# Mutating a nanobody against nitrogen regulatory protein P-II

The target is nitrogen regulatory protein P-II: MKKIEAIIKPFKLDEVKQALLAFDVMGLTVTEAKGFGPKNARTEFYRGVGYDLDFIPAVKIEVTLDDGASGAVVEAIRQAATTGGAGDGKIFVSSVEKVVRIRTGETGRDAI

The starting nanobody, numbered sequentially along its chain, is: EVQLVESGGGLVQAGGSLRLSCVASGISVYSSITAWYRQPPGNERDWVATIFNDFKIYADSVKGRFTVSRDNAKNTLYLQMNSLEPEDTATYYCWDNRWSIWGQGTLVTVSS

Predicted structure:
């Protein structure tokens, strides 16, 4: 089992969702997030006592799927989420040792 | 019994071509999400290409050189590999989503 976590621009959420529907993704979780990166150029230091670093709005999409499905889904998310510009986000892929459905106790593929 | 069997691997010179086959038995690849993966020696399994109906998606490293296709009458998935490079050396596996099964693999070796 693989877990995919995609940090994307909020306005790309619908496009990514549509791309994932093509792959028969059974469910996804969306979390509101804020990102921070080294875009605190020297112009922030010119403001005197430090710098004003703002978090940038993002969303996190989580989906769990079979190992064999992960490659195409990662690429589909990447294509749907990219603008070609800075701040397009990242996709993390991790192995999931165990998935358990809370209602039934089912595990593995049957839990998702 | 449900099986995927890869064939068509072998030794080929850099710049050459090979066509891999993945024959399904006990299942139909018709309308299924099917994929090719490869495992280079001493490395993890990497995604290569996925086909779903007429939709095809490729890893950046093989785009323009590899073509995935399916023959529903023969219940067979194909990978046409052109302009092969030494870094394409790997064991190639096919995967089917419906049964979450892998083939046994076919070895491709690309010599300089």

Every structure and outcome here is a computed view of the interface, and none has been measured in a laboratory.

## 1. W95L

Does the W95L variant lose affinity for the target? Yes, a large loss is predicted, and the starting design remains the running best.

W95, in the binder's CDR3 loop, hydrogen-bonds to target D66 and rests against D66, G68 and A69. Glycine and alanine leave room for a broad, flat ring to lie close to the backbone. Leucine is smaller and has no side-chain hydrogen-bond donor, which may be why this candidate cannot be placed reliably on the target.

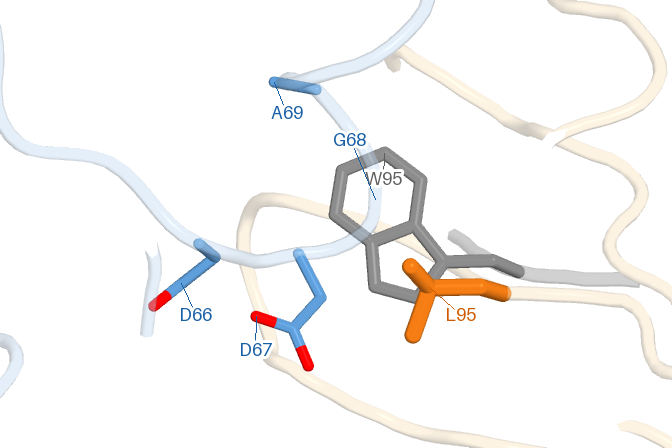
W95L near target D66, D67, G68 and A69, with the old side chain in gray, the new one in orange and target residues in blue. In every panel, a dashed line is a polar contact in that particular model; the text follows the consensus of the predictions, so the two can differ.

## 2. I57L

Does I57L make this a better or a worse binder? A far worse one, according to the prediction, so the candidate is dropped.

I57, in the binder's CDR2, sits against A72, E75 and A76 on a target helix. Leucine has the same size and oily character, but branches one carbon farther from the backbone. That change of shape may fit poorly in these surroundings, although the candidate has no dependable bound structure from which to read a cause.

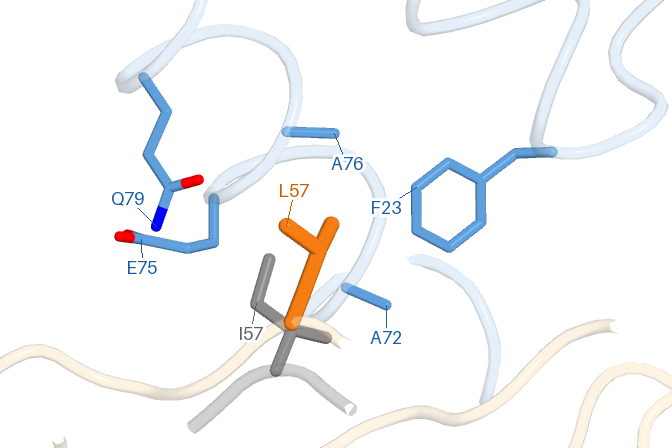
I57L beside target F23, A72, E75, A76 and Q79.

## 3. S100Y

If we introduce S100Y, should we expect the binder to improve? No, a steep decline is predicted, and serine stays.

The binder's S100, in CDR3, hydrogen-bonds to target D66 and R109 and nestles against R109. Tyrosine also has a hydroxyl, but holds it at the far end of a bulky ring. No convincing binding arrangement emerges, plausibly because the ring crowds the site and carries the hydroxyl past its partners.

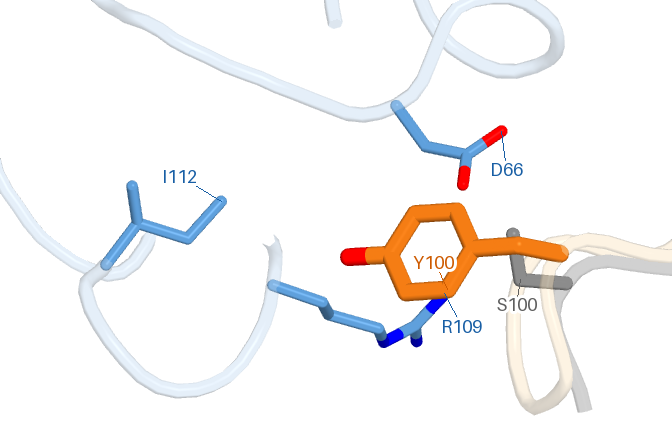
S100Y laid onto the earlier design's pose, with target D66, R109 and I112.

## 4. Y58K

How does the Y58K variant bind compared with the running best? It is predicted to bind about as well, and it is not carried forward.

Binder position 58, in CDR2, only grazes target E75 as either tyrosine or lysine, so the new positive charge finds no firm partner. Elsewhere, binder K63 loses both its salt bridge to target E75 and its proximity to the like-charged target R78. Those changes may offset each other.

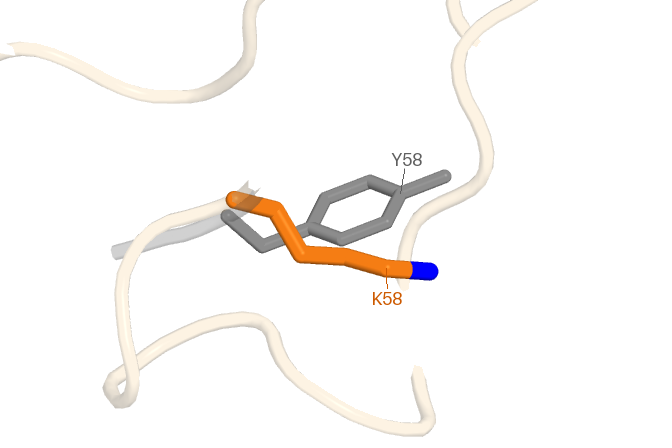
Y58K, with no target residue near enough to draw.

## 5. I57H

Is I57H worth making? Probably not, since binding is predicted to fall sharply. The starting design still leads.

Isoleucine offers a nonpolar surface to target A72, E75 and A76, whereas histidine brings a flat, polar ring. Alanine side chains cannot satisfy that ring's nitrogens, so burying it there could be costly. This remains an inference, because the candidate's position on the target is uncertain.

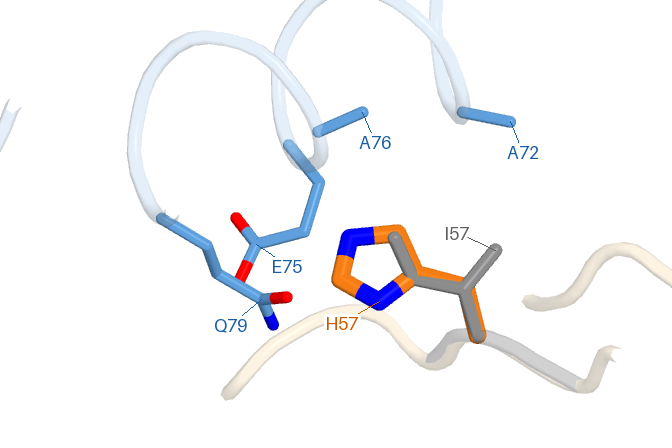
I57H superimposed on the earlier design's pose, with target A72, E75, A76 and Q79.

## 6. F52K+I57L

Does the F52K+I57L variant lose affinity for the target? No, it gains predicted affinity and becomes the running best, with both CDR2 mutations carried forward.

Where binder F52 simply leans on target A22, K52 hydrogen-bonds to the A22 backbone and forms a salt bridge with D24 in a target loop. Binder L57 retains the contacts with target A72 and E75, and reaches F23 in place of A76.

I57L alone is strongly unfavorable in candidate 2, so adding F52K is what turns that result around, perhaps by anchoring the loop to D24. Leucine is evidently acceptable at 57 in the right setting. F52K is not tried alone, so we cannot tell whether leucine helps it or is merely tolerated.

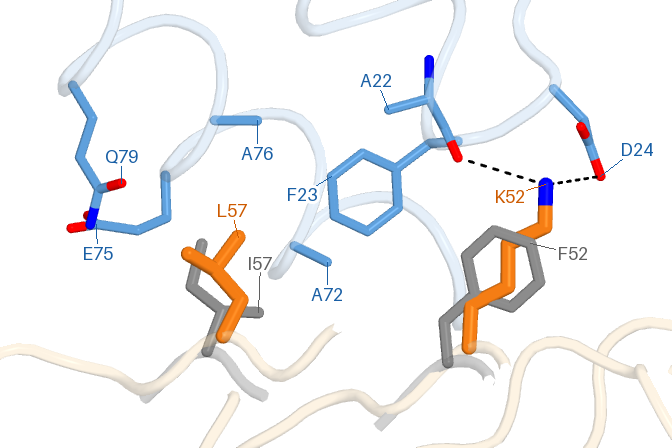
F52K+I57L with target A22, F23, D24, A72, E75, A76 and Q79.

## 7. I33M

Does I33M turn the running best into a better or a worse binder? A better one, as modelled, and this candidate takes over as the running best.

I33, in the binder's CDR1, touches target F23. Methionine keeps that contact and also reaches target A69, so its longer, flexible side chain probably fills the nonpolar space between them more completely. The gain comes even though binder K52 loses its hydrogen bond to the backbone of target A22, which suggests that bond is dispensable.

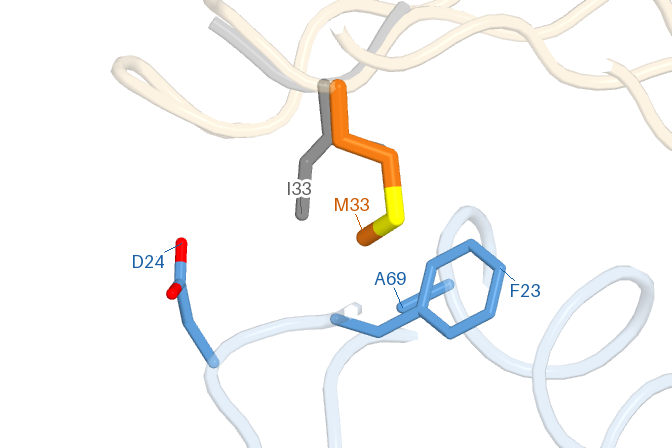
I33M among target F23, D24 and A69.

## 8. Y30E

Should we expect an improvement from Y30E? No, the prediction shows no meaningful change, and Y30 is retained.

Neither tyrosine nor glutamate at this CDR1 position makes a lasting contact with the target, which likely explains why such different chemistry matters so little. Binder K52 picks up some packing against target D24, without apparent benefit.

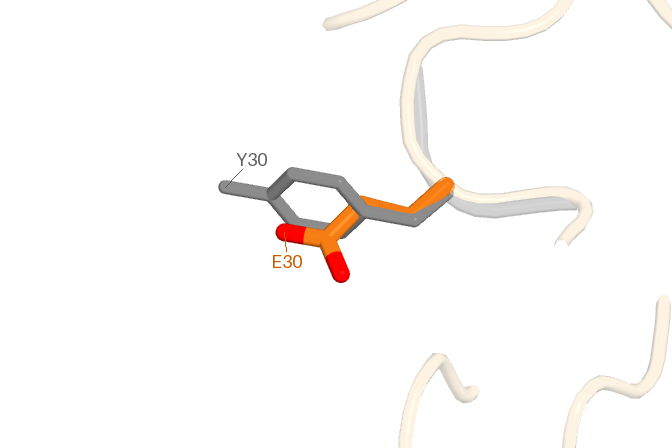
Y30E, with no target residue within drawing distance.

## 9. R98P

How does the R98P variant compare with the running best? It is predicted to bind more weakly, so it is set aside.

R98, in the binder's CDR3, only brushes target R109, while P98 comes with a backbone hydrogen bond to it. The contacts therefore do not explain the decline. Proline restricts the backbone and removes its amide hydrogen, so one possibility is strain in the loop that also carries W95 and S100.

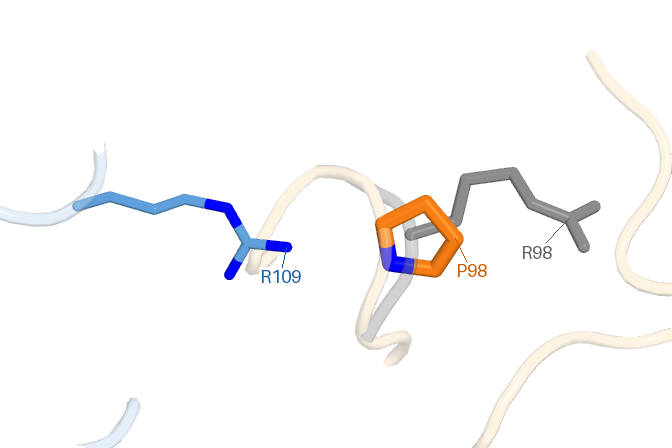
R98P next to target R109.

## 10. W95H

Would W95H be worth it? Probably not, as computed binding falls. The running best keeps its tryptophan.

Histidine preserves the hydrogen bond to target D66 and the contact with G68, but loses the packing against D66 and A69. The hydrogen bond alone thus seems insufficient, and the area covered by tryptophan's double ring probably supplies part of its value.

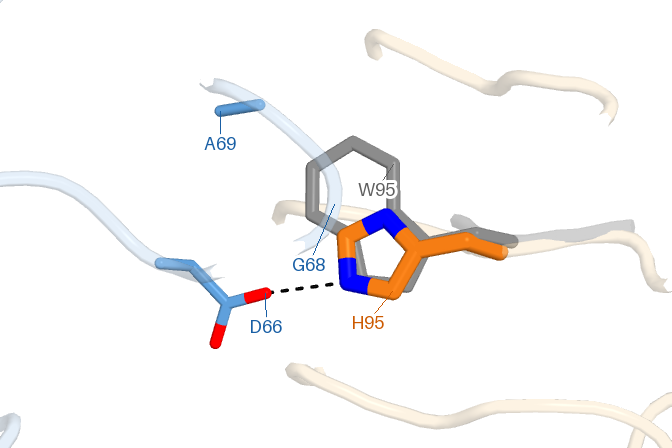
W95H facing target D66, G68 and A69.

## 11. Y58F

Does Y58F cost the binder any affinity? No, predicted affinity is about preserved, and the running best is unchanged.

The mutation removes only the hydroxyl from the binder's CDR2 tyrosine. The ring has just a glancing contact with target E75 either way, so the hydroxyl appears to add little to the interface.

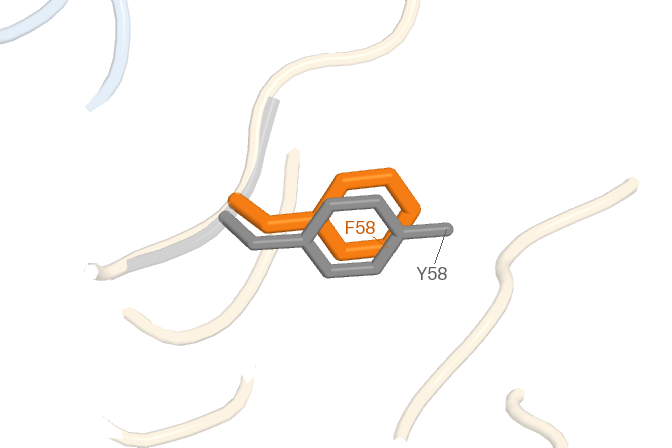
Y58F, with no target residue close enough to appear.

## 12. R98K

Is the binder better or worse with R98K? Neither, since its predicted binding stays comparable. Arginine remains in place.

Lysine keeps a long, positively charged side chain in CDR3 and, like arginine, hardly meets target R109. There seems to be no interaction here that depends on arginine's particular shape.

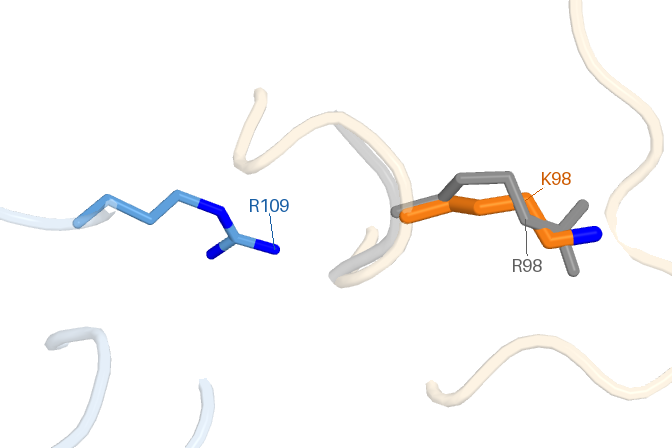
R98K alongside target R109.

## 13. Y58Q

If we introduce Y58Q, should binding improve? No, it is expected to stay much the same, and the mutation is not kept.

Glutamine gives up the faint contact that binder Y58 has with target E75, and binder K63 loses its salt bridge to that same residue. As in candidate 4, the bridge disappears with no clear penalty. Water competes well for exposed charges, which may be why this pair counts for little.

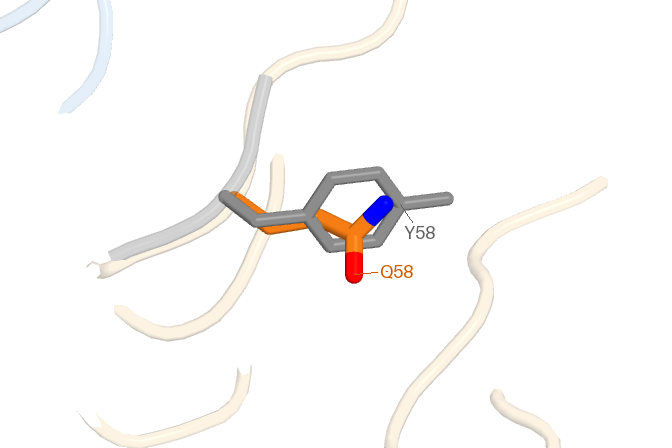
Y58Q, with the target's residues too distant to draw.

## 14. R98D

How does the R98D variant bind relative to the running best? About equally, in the prediction, so nothing is replaced.

Reversing this CDR3 charge might seem attractive near the positive target R109. Yet aspartate makes only marginal contact with it, as arginine does, and no salt bridge forms. Opposite charges need suitable distance and orientation to pair, and this short side chain apparently lacks them.

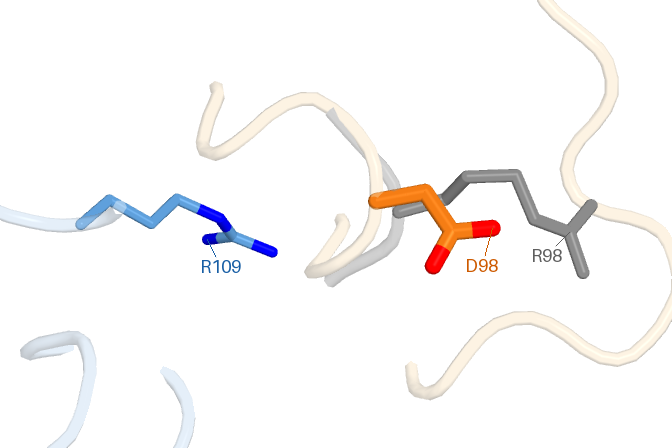
R98D near target R109.

## 15. F55R

Is F55R worth a try? Probably, yes. A gain in binding is predicted, and the candidate becomes the running best.

F55, in the binder's CDR2, touches target F23 in the starting design, but by this stage it has no consistent target contact. R55 settles against target A22, so arginine's length and flexibility may let this position rejoin the interface. The new contact is packing, with no salt bridge to suggest that the charge is responsible.

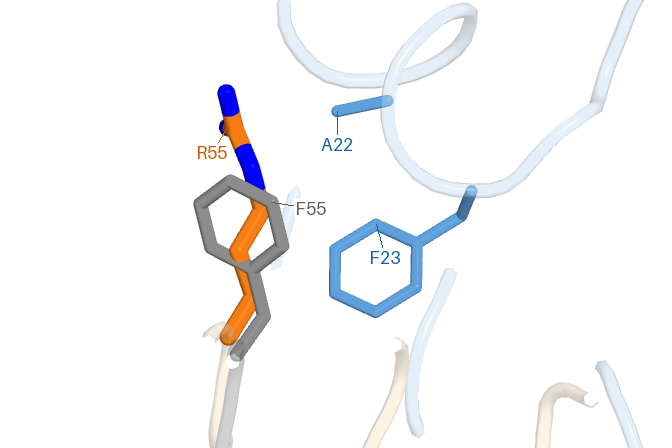
F55R beside target A22 and F23.

## 16. D54G

Does the D54G variant lose affinity? No, its computed affinity holds roughly level, and the running best keeps D54.

Although it neighbors R55 in the binder's CDR2, position 54 does not engage the target steadily as either residue. Removing the negative charge and loosening the backbone both appear to be tolerated.

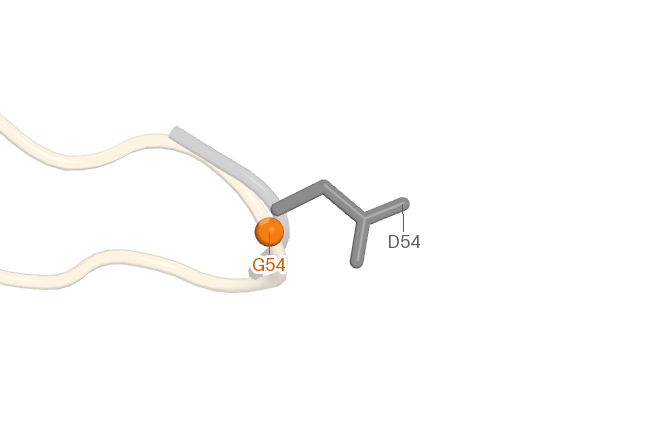
D54G, with no target residue near enough to show.

## 17. K56V

Does K56V make for a better or a worse binder? Neither, as the two are predicted to be comparable. K56 stays.

This CDR2 position has no persistent target contact, whether it holds a charged lysine or a compact, nonpolar valine. Binder T50 gains a contact with target F23, but that evidently does little to shift the outcome.

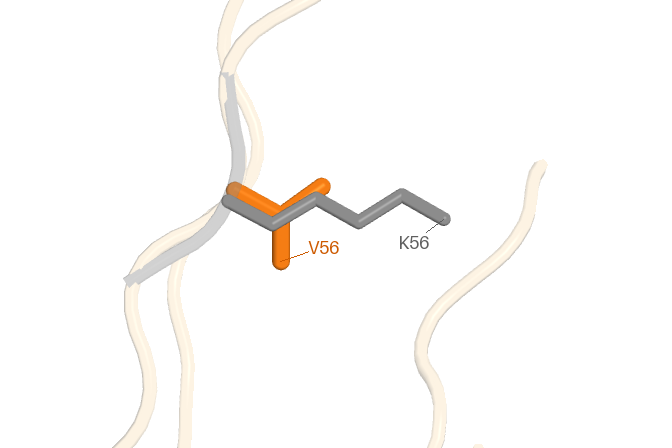
K56V, with no target residue in drawing range.

## 18. W95L

If we introduce W95L into the current running best, should we expect an improvement? No, a large decline is predicted, and the mutation is rejected.

As in candidate 1, replacing the ring that covers target D66, G68 and A69 and hydrogen-bonds to D66 leaves no trustworthy bound arrangement. The gains in the binder's CDR1 and CDR2 do not appear to compensate for losing this CDR3 anchor.

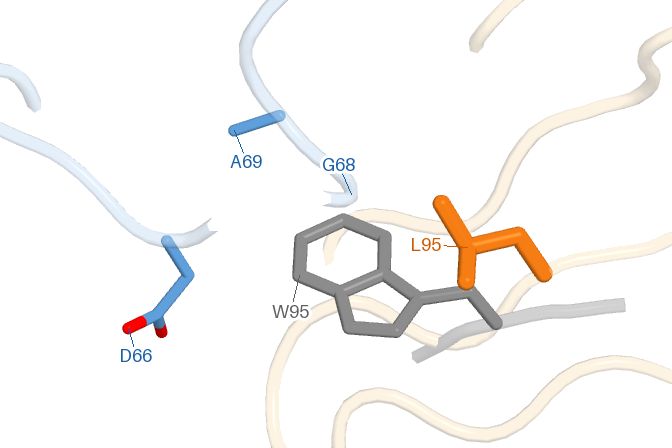
W95L with target D66, G68 and A69.

## The resulting design and what the target favors

The best design overall is candidate 15, which carries I33M+F52K+F55R+I57L. It is predicted to bind far better than the starting nanobody, and its interface is modelled with confidence.

Its sequence is: EVQLVESGGGLVQAGGSLRLSCVASGISVYSSMTAWYRQPPGNERDWVATIKNDRKLYADSVKGRFTVSRDNAKNTLYLQMNSLEPEDTATYYCWDNRWSIWGQGTLVTVSS

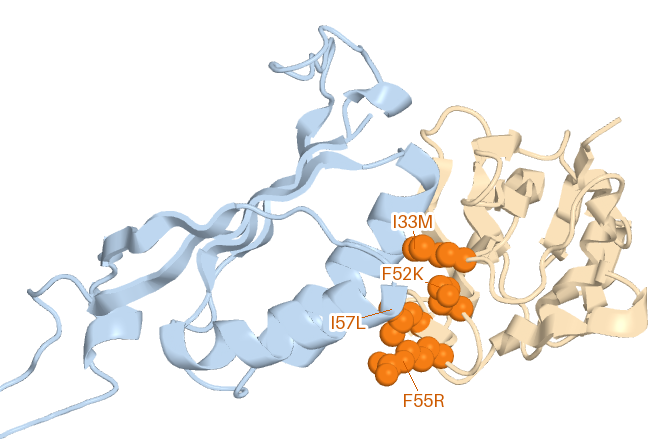
The whole final complex, with the target in pale blue, the binder in pale orange and the side chains of I33M+F52K+F55R+I57L as orange spheres.

Over target D66, G68 and A69, the predictions favor a broad aromatic side chain that can donate a hydrogen bond, as binder W95 does. Nearby, the small binder S100 hydrogen-bonds to target D66 and lies against R109, while binder N97 makes a backbone hydrogen bond with R109.

Around target F23, they favor nonpolar side chains of suitable shape. Binder M33 spans target F23 and A69, and binder L57 covers F23, A72, E75 and A76, though leucine fares well only in the company of K52. Beside this patch, long basic side chains are favored, with binder K52 pairing with target D24 and binder R55 reaching target A22.

Several unmutated binder residues also take part, though their importance is untested. Y37 hydrogen-bonds to the target backbone at D67, G68 and G71, while W47, T50 and W102 rest along the same helix and D60 pairs with target R78.

The predictions offer little reward for the changes tried at binder positions 30, 54, 56 and 58, or for exchanging charged residues at 98. They argue against a smaller side chain at 95, a bulky ring at 100, histidine at 57 and proline at 98. They favor keeping the CDR3 contacts intact while fitting CDR1 and CDR2 more closely around target A22, F23 and D24.